Side-chain swaps in a minibinder for an AMP-dependent synthetase/ligase domain protein

Target, an AMP-dependent synthetase/ligase domain-containing protein from Nonomuraea (possibly a single domain of it): MGGRTTHPVTHSGACLPTRPLPSVGAMTGWTEAVLLRAAALGPRVAVTEAAGGATLTYGTLAVRAPLAAQGLRRRGLRPGDPVVVLLRGGCHLPVAGYAVLAAGGVVVSIPGGPAAAGARIMITDRDDADAIAQESNIRQVYSFTGVPGTAGFDSLFGADGPVAPTARLSTARLVAADDVALVAGADLRAYDMVLGAGARLVAAHEPDPAECRRIIAGHGVTLLIDERLRVVPVRAHDRALEANL

Starting binder, 94 residues: MSANFLLKYRIREMLSAISSNDKSDEEMRKELKSYRDFLKEYYEVISGSSDERFNEKLKKLIDLIDEAIEIVKNNEDASEKFKEIKKALEELLS

Folding the sequences together gives this model.
Amino acid sequence: MGGRTTHPVTHSGACLPTRPLPSVGAMTGWTEAVLLRAAALGPRVAVTEAAGGATLTYGTLAVRAPLAAQGLRRRGLRPGDPVVVLLRGGCHLPVAGYAVLAAGGVVVSIPGGPAAAGARIMITDRDDADAIAQESNIRQVYSFTGVPGTAGFDSLFGADGPVAPTARLSTARLVAADDVALVAGADLRAYDMVLGAGARLVAAHEPDPAECRRIIAGHGVTLLIDERLRVVPVRAHDRALEANL
Amino acid sequence: MSANFLLKYRIREMLSAISSNDKSDEEMRKELKSYRDFLKEYYEVISGSSDERFNEKLKKLIDLIDEAIEIVKNNEDASEKFKEIKKALEELLS
Repeated sequence: MGGRTTHPVTHSGACLPTRPLPSVGAMTGWTEAVLLRAAALGPRVAVTEAAGGATLTYGTLAVRAPLAAQGLRRRGLRPGDPVVVLLRGGCHLPVAGYAVLAAGGVVVSIPGGPAAAGARIMITDRDDADAIAQESNIRQVYSFTGVPGTAGFDSLFGADGPVAPTARLSTARLVAADDVALVAGADLRAYDMVLGAGARLVAAHEPDPAECRRIIAGHGVTLLIDERLRVVPVRAHDRALEANL
Repeated sequence: MSANFLLKYRIREMLSAISSNDKSDEEMRKELKSYRDFLKEYYEVISGSSDERFNEKLKKLIDLIDEAIEIVKNNEDASEKFKEIKKALEELLS
């Protein structure tokens, strides 16, 4: 079945409807809807990092992502511009990812690939950020952890700025609001599946099977989302064992 | 979407909620706490900025909402406090 000659499938990091949504007043973009719901969820935990226990609440996400989006626009990000987001899975990834989307940008995770062509901004905590930027058109690098040669991500915050257009992620909805989802990678699409549902995300960095079992038991994980974006329910027998003490 | 838009949207939701008379005191208190918590996080993120007038107006609004939460907790009439909140919102957005 090789040799298709018609055209390749082209993807973008944003939902691309063929026309404007039917009702602007009753309808917001997906990213706006996620962030508005996050504001209402407030102190509910959105992300827990399994390794260190660090947490992000929905309220913090809803404040910081839009503020950073204003900063990105002030720093010259235009609608449709790619932004390299090169972060480990954890609390920082959705803040950066939703900031780019709320600013109207396109999130890309591979700095040298064709999707990153023309990117001028990178968000990363990698210590080799300067080397990556030198091999690209990237001239602005933001970090959460204060990597030398970068600006702090918090330098993007500000009370006023240009109104950004909305952007959307298109994802399948297999996550309920009361789910707890283990996500082992740094794929913003997996994060959006969980956070878009108002569920809780447990972030882990490449856990082996024994660590996965500990995380599942210790955090009450109900779903796993793998690197192919498959939603795998956790069997309930481990949770039932706690009820028989 | 910008932080100013999201802030304005949340503020308008709060205005609608305090104008409605279809909520129990406990429901109203919960919603006021949600709005207050959002505004406190916003304030903490931006309070180091050079815009002291905006920060002062935001803090005043947060303090008024805290007072309204106590009035509602005590099952008292919050109508006058809600008027103060509406005025503080107008000052914040002007």

The site is a largely nonpolar, helical surface. One stretch of target helix supplies L35, L36 and A39, and another supplies A62, V63, P66 and L67, with the charged E32 and R64 alongside. The binder meets it mainly through its N-terminus and first two helices.

Every structure and binding effect described here is a computed prediction, not a measurement. Each step makes one or more swaps in the reference, the best design so far, and is compared with it. Swapped residues are always the binder's, and the residues they touch are the target's.

Step 1. The swaps are Y9L, F38L and Y42F. Y9 rests on target L36, F38 on A39, A62 and V63, and Y42 on V63 and L67. The variant is strongly disfavored by the calculation and is dropped. It has no reliable placement on the target, so new contacts cannot be read. Losing two rings and a hydroxyl may weaken the nonpolar interface, but no single swap can be blamed.

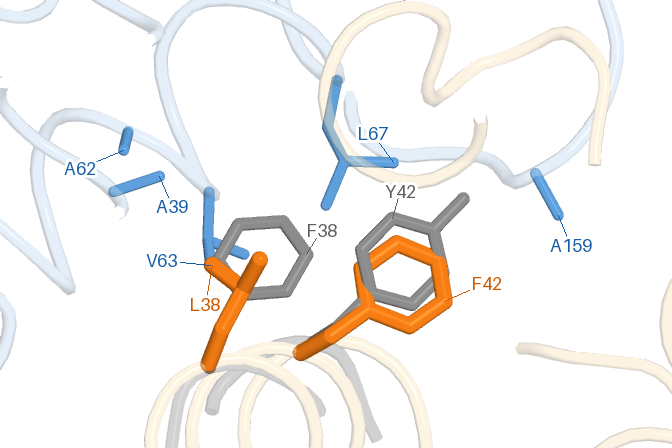
F38L and Y42F near target A39, A62, V63 and L67, with old side chains in gray, new ones in orange and target residues in blue. Here and below, any dashes link polar atoms that lie close in one sampled model; the discussion ignores those that don't recur across predictions.

Step 2. M1I, Y9I and E41H come together. M1 lies against target E32 and L35, Y9 touches L36, and E41 lies along T60 and V63 while forming a salt bridge to R64. This design is predicted to bind worse, and the reference stays. Its position is again uncertain. Histidine lacks the negative charge that pairs with R64, though either isoleucine could also contribute.

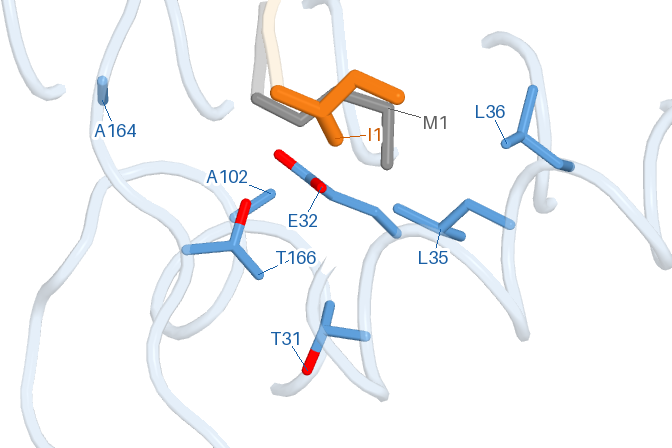
M1I beside target E32, L35, L36 and A102.

Step 3. Next are N4D, S34R and Y42F. N4 only grazes target Q70 and A159, S34 grazes A39 and A40, and Y42 covers V63 and L67. The result is a large predicted loss, with no dependable model of the complex, and the swaps are discarded. Y42F is shared with step 1, which casts suspicion on removing the hydroxyl, but two new charges confound the comparison.

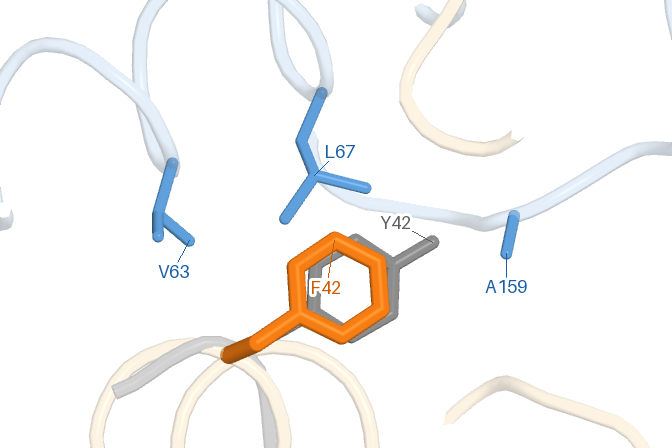
Y42F with target V63, L67 and A159.

Step 4. This step combines F5L, E41K and Y42R. F5 brushes target E32, E41 pairs with R64, and Y42 sits on V63 and L67. The variant is a far poorer predicted binder and is not kept. No trustworthy pose emerges. Plausibly, lysine repels R64 and arginine brings charge onto a nonpolar patch, although these effects are not separated.

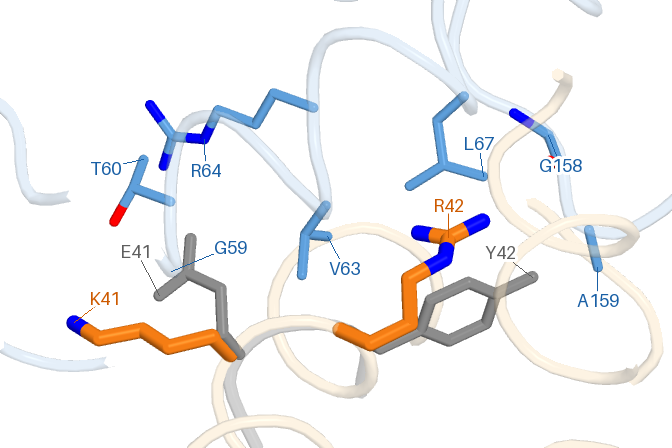
E41K and Y42R, laid onto the earlier design's pose, near target T60, V63, R64 and L67.

Step 5. E41D alone shortens the side chain that runs past target T60 and V63 to R64. It is predicted to be very harmful, so glutamate stays. The binder cannot be placed with confidence even though the charge is preserved. Reach probably matters too: with one methylene fewer, aspartate may neither meet R64 nor cover V63 as well.

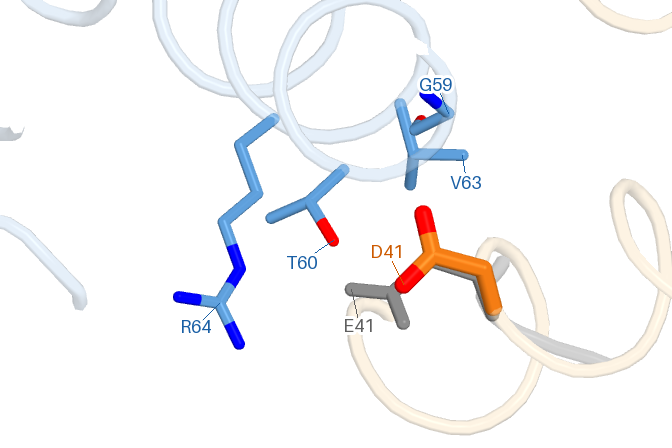
E41D, laid onto the earlier design's pose, with target T60, V63 and R64.

Step 6. The swaps are M1F, K23L and D37Y. M1 touches target E32 and L35 and makes a backbone hydrogen bond with A102, while K23 and D37 have no lasting contact. The set is strongly favored by the calculation and becomes the reference. The binder shifts, and F1 adds target P66 and T166, with backbone hydrogen bonds to R73 and A164. Y37 lies over G42, P43, T57 and G59 and hydrogen-bonds to T57, while L23 remains free. The new rings probably help by burying more surface, glycines leaving room for a flat side chain, but the credit cannot be divided.

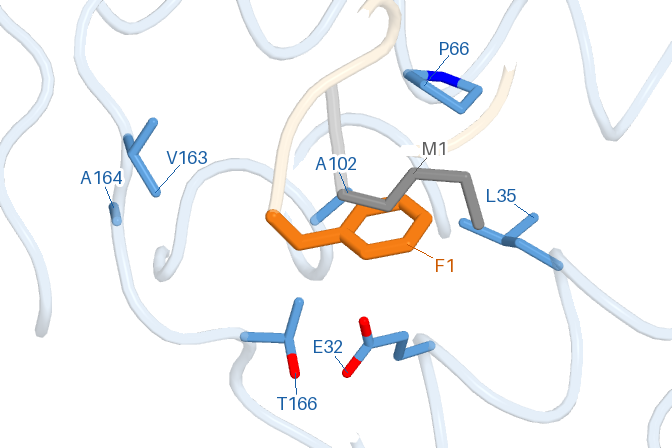
M1F among target E32, L35, P66, A164 and T166.

Step 7. R10F puts a ring in place of the arginine lying on target A39 and A40. The swap is predicted to be harmless but no real help, and R10 stays. F10 touches the same alanines, while binder F38 picks up target A62 and binder Y9 loses V24. Apparently the positive charge is dispensable here.

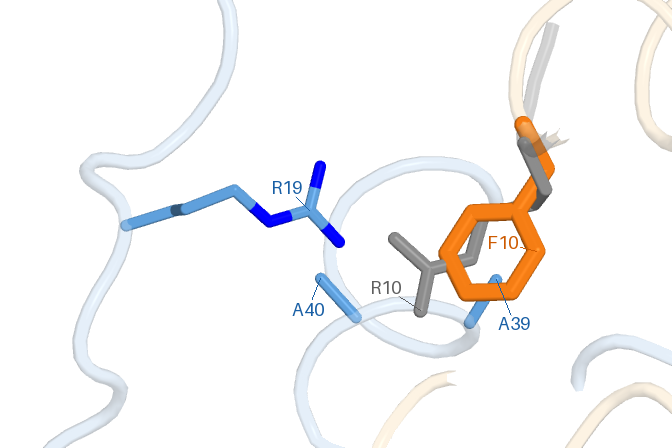
R10F near target R19, A39 and A40.

Step 8. R10I replaces that same arginine, over target A39 and A40, with a branched side chain. This is a clear predicted gain, and it is carried forward. I10 retains only A39, and the pose shifts. Binder Y35 reaches target A40, F38 reaches A62, and S34 moves its hydrogen bond from the backbone of A40 to that of C15; F1 gives up its bond to R73. Since phenylalanine brings no gain, compactness may matter more than nonpolar character alone, letting the helices settle differently.

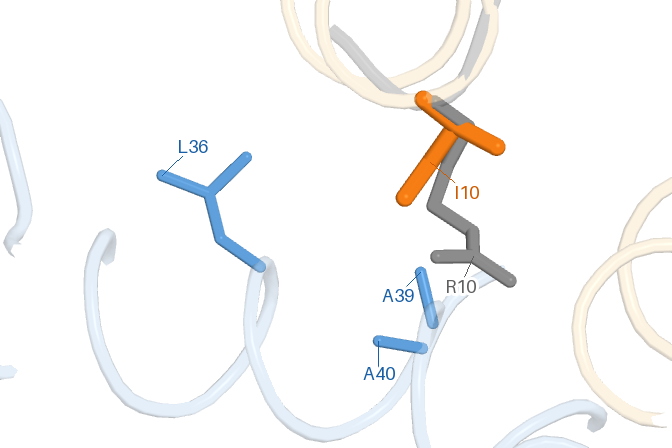
R10I with target L36, A39 and A40.

Step 9. S34G removes the side chain of the serine now hydrogen-bonded to the backbone of target C15. The design is predicted to bind much worse, and serine is retained. G34 holds no stable contact, and although the N-terminus gains target L36 and Q70, binder F1 loses T166, L6 loses L35 and Y35 loses A40. The missing bond and glycine's flexibility within a helix may both be costly in this sequence context.

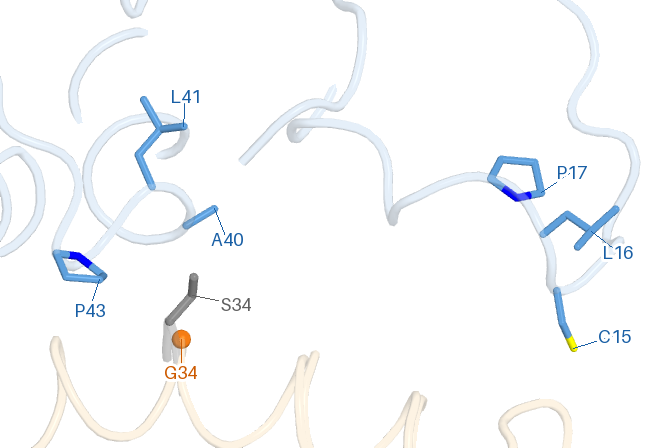
S34G near target C15, P17, A40 and P43.

Step 10. S2K lengthens and charges a residue that lightly touches target Q70 and V163. The calculation disfavors it heavily, leaving the reference unchanged. K2 merely skims target D160, and the binder shifts, with A3 leaving P66 and S34 losing its bond to C15. A long side chain may disturb how the N-terminus sits, even with an acidic residue nearby.

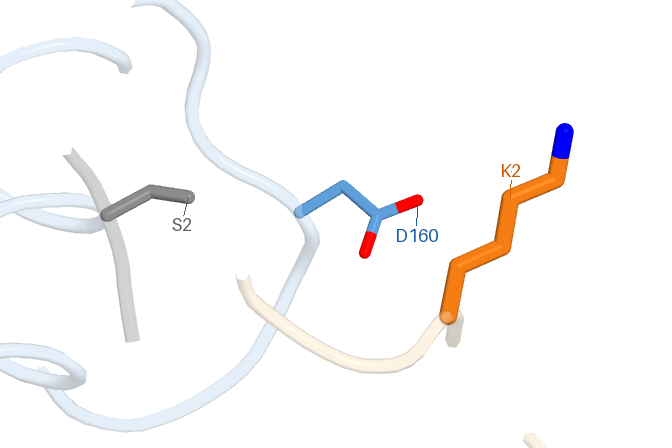
S2K near target D160, with the old binder laid onto the new pose.

Step 11. F5A, L23F and F38L are made together. F5 and L23 just brush target L36 and R19, respectively, whereas F38 covers A39, A62 and V63. The outcome is a predicted loss, and none is kept. A5 and F23 make no persistent contact, and L38 touches A39 and G59 but loses A62 and V63. Binder L6 also leaves target L35 and L36. Leucine may fill the space less well than a ring, consistent with step 1, but it is not tested alone.

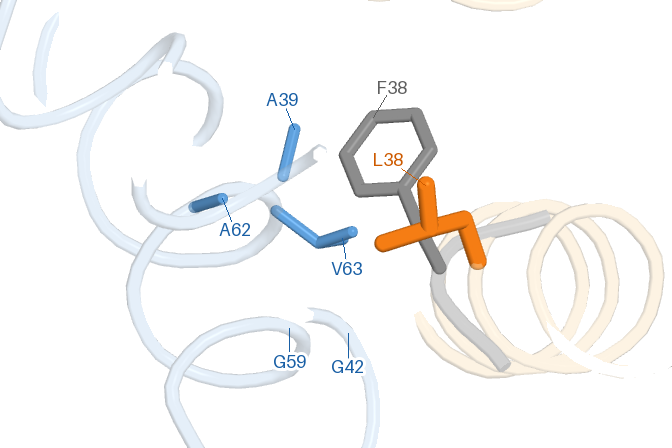
F38L with target A39, G59, A62 and V63.

Step 12. S34G returns, joined by A17I and R36N. S34 bonds to target C15, and A17 and R36 have no regular partners. Predicted binding is about unchanged, and the reference stands. I17 reaches target R19, G34 skims A39, G42 and P43, N36 stays free, and binder E41 loses its salt bridge to R64. The companion swaps seem to offset the cost seen in step 9, though the contacts do not establish how. Neither the C15 bond nor the salt bridge appears indispensable in every context.

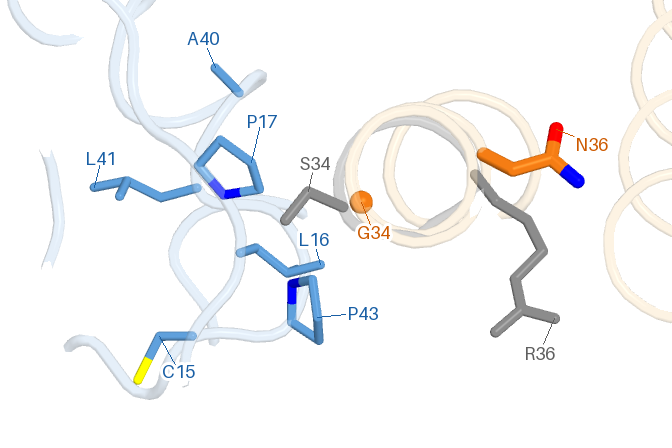
S34G and R36N, with target C15, P17, A40 and P43.

Step 13. Y42I exchanges the tyrosine resting on target L67 for isoleucine. A much poorer predicted binder results, so tyrosine remains. The complex has no reliable arrangement. Nonpolar character is evidently insufficient, and with phenylalanine and arginine also appearing only in disfavored variants, both tyrosine's ring and its hydroxyl may matter.

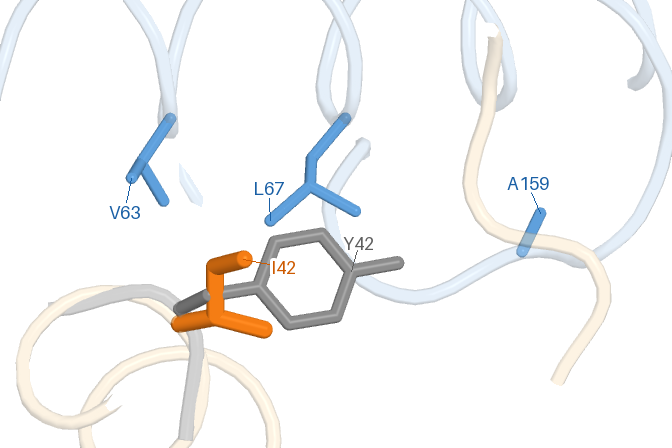
Y42I beside target V63, L67 and A159.

Step 14. Y37W enlarges the ring that covers target G42, P43 and G59 and hydrogen-bonds to T57. The predicted loss is large, and the swap is rejected. W37 keeps G42, P43 and G59 but loses T57 altogether, while binder S34 switches from target C15 to A40 and Y35 leaves A40. Tyrosine probably suits this spot because it offers both a flat surface and a well-placed hydroxyl.

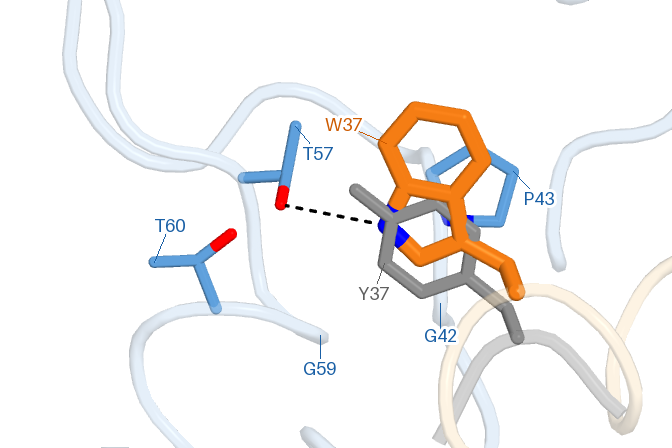
Y37W over target G42, P43, T57 and G59.

Step 15. A3I adds bulk to the alanine facing target P66 and L67. It is predicted to be helpful and enters the reference. I3 keeps both contacts and extends to target A159, while binder I46 moves from L67 to G158. The larger side chain likely fills nonpolar space that alanine leaves open between the target's helix and loop.

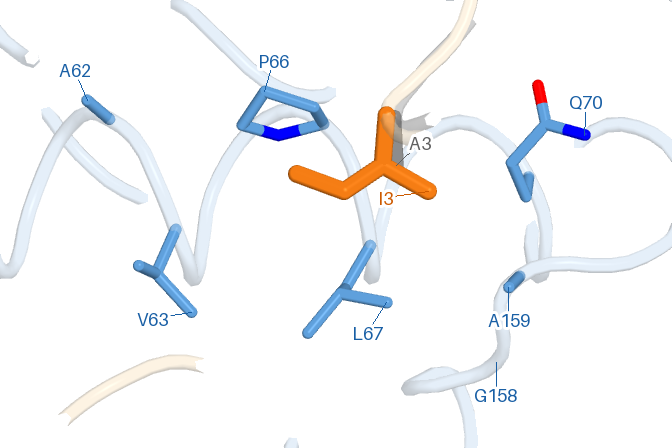
A3I among target P66, L67, G158 and A159.

Step 16. F1H substitutes a smaller, polar ring for the one against target E32, L35, P66 and T166, at a residue whose backbone bonds to A164. The variant is predicted to bind far worse and is set aside. H1 finds no lasting partner, the pose shifts, and binder I3 loses P66, L67 and A159. A nonpolar side chain at position 1 seems to anchor the whole N-terminus.

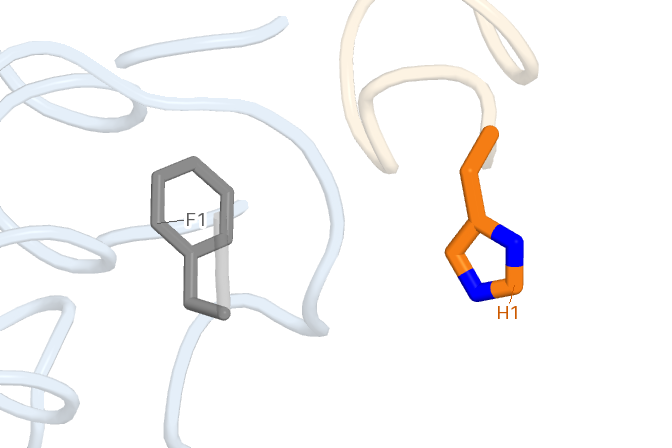
F1H, with the old binder laid onto the new pose and no target residues drawn.

Step 17. The swaps are A17I, E56K and K86R. A17 grazes target R19, while E56 and K86, on the binder's third and fourth helices, have no stable contact. The calculation is essentially indifferent, and the reference is kept. I17 rests against R19, and K56 and R86 stay off the target. An added peripheral contact need not bring a predicted gain.

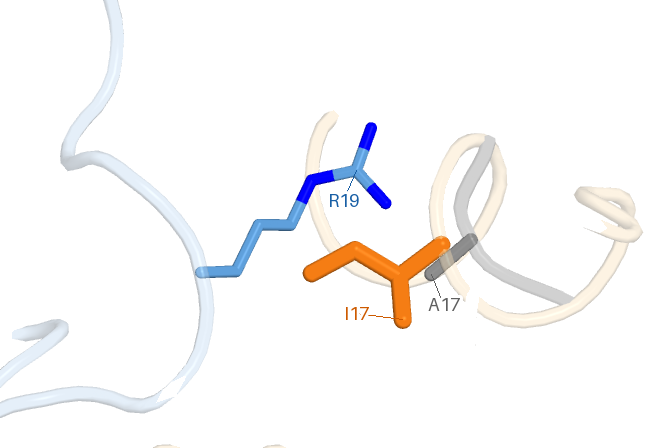
A17I beside target R19.

The best design is the one from step 15, carrying M1F, A3I, R10I, K23L and D37Y. It is a far better predicted binder than the start, with a confidently modelled interface.

Final binder: FSINFLLKYIIREMLSAISSNDLSDEEMRKELKSYRYFLKEYYEVISGSSDERFNEKLKKLIDLIDEAIEIVKNNEDASEKFKEIKKALEELLS

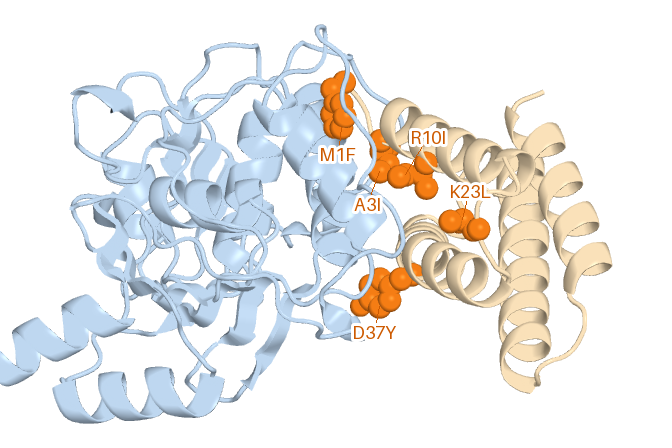
The final complex, with the target in pale blue, the binder in pale orange and side chains that differ from the start as orange spheres.

For this target, the predictions favor a nonpolar N-terminal anchor: phenylalanine at binder position 1, against target L35, P66 and T166, and isoleucine at 3, against P66, L67 and A159. Position 10 does best with a compact nonpolar side chain over A39. On the second helix, they favor tyrosine at 37 to bond with target T57, a full-length glutamate at 41 facing R64, and tyrosine at 42 over V63 and L67. F38, on target A39, A62 and V63, looks worth keeping, though that evidence comes from combined swaps. Binder L6, Y9, V45 and I46 add further nonpolar contact without having been tested singly.

The predictions argue against histidine at 1, lysine at 2, tryptophan at 37, aspartate at 41 and isoleucine at 42, and glycine at 34 is risky, depending on the accompanying swaps. They favor side chains whose size and polar groups match their own patch of the target, since even a conservative swap can bring a large predicted loss.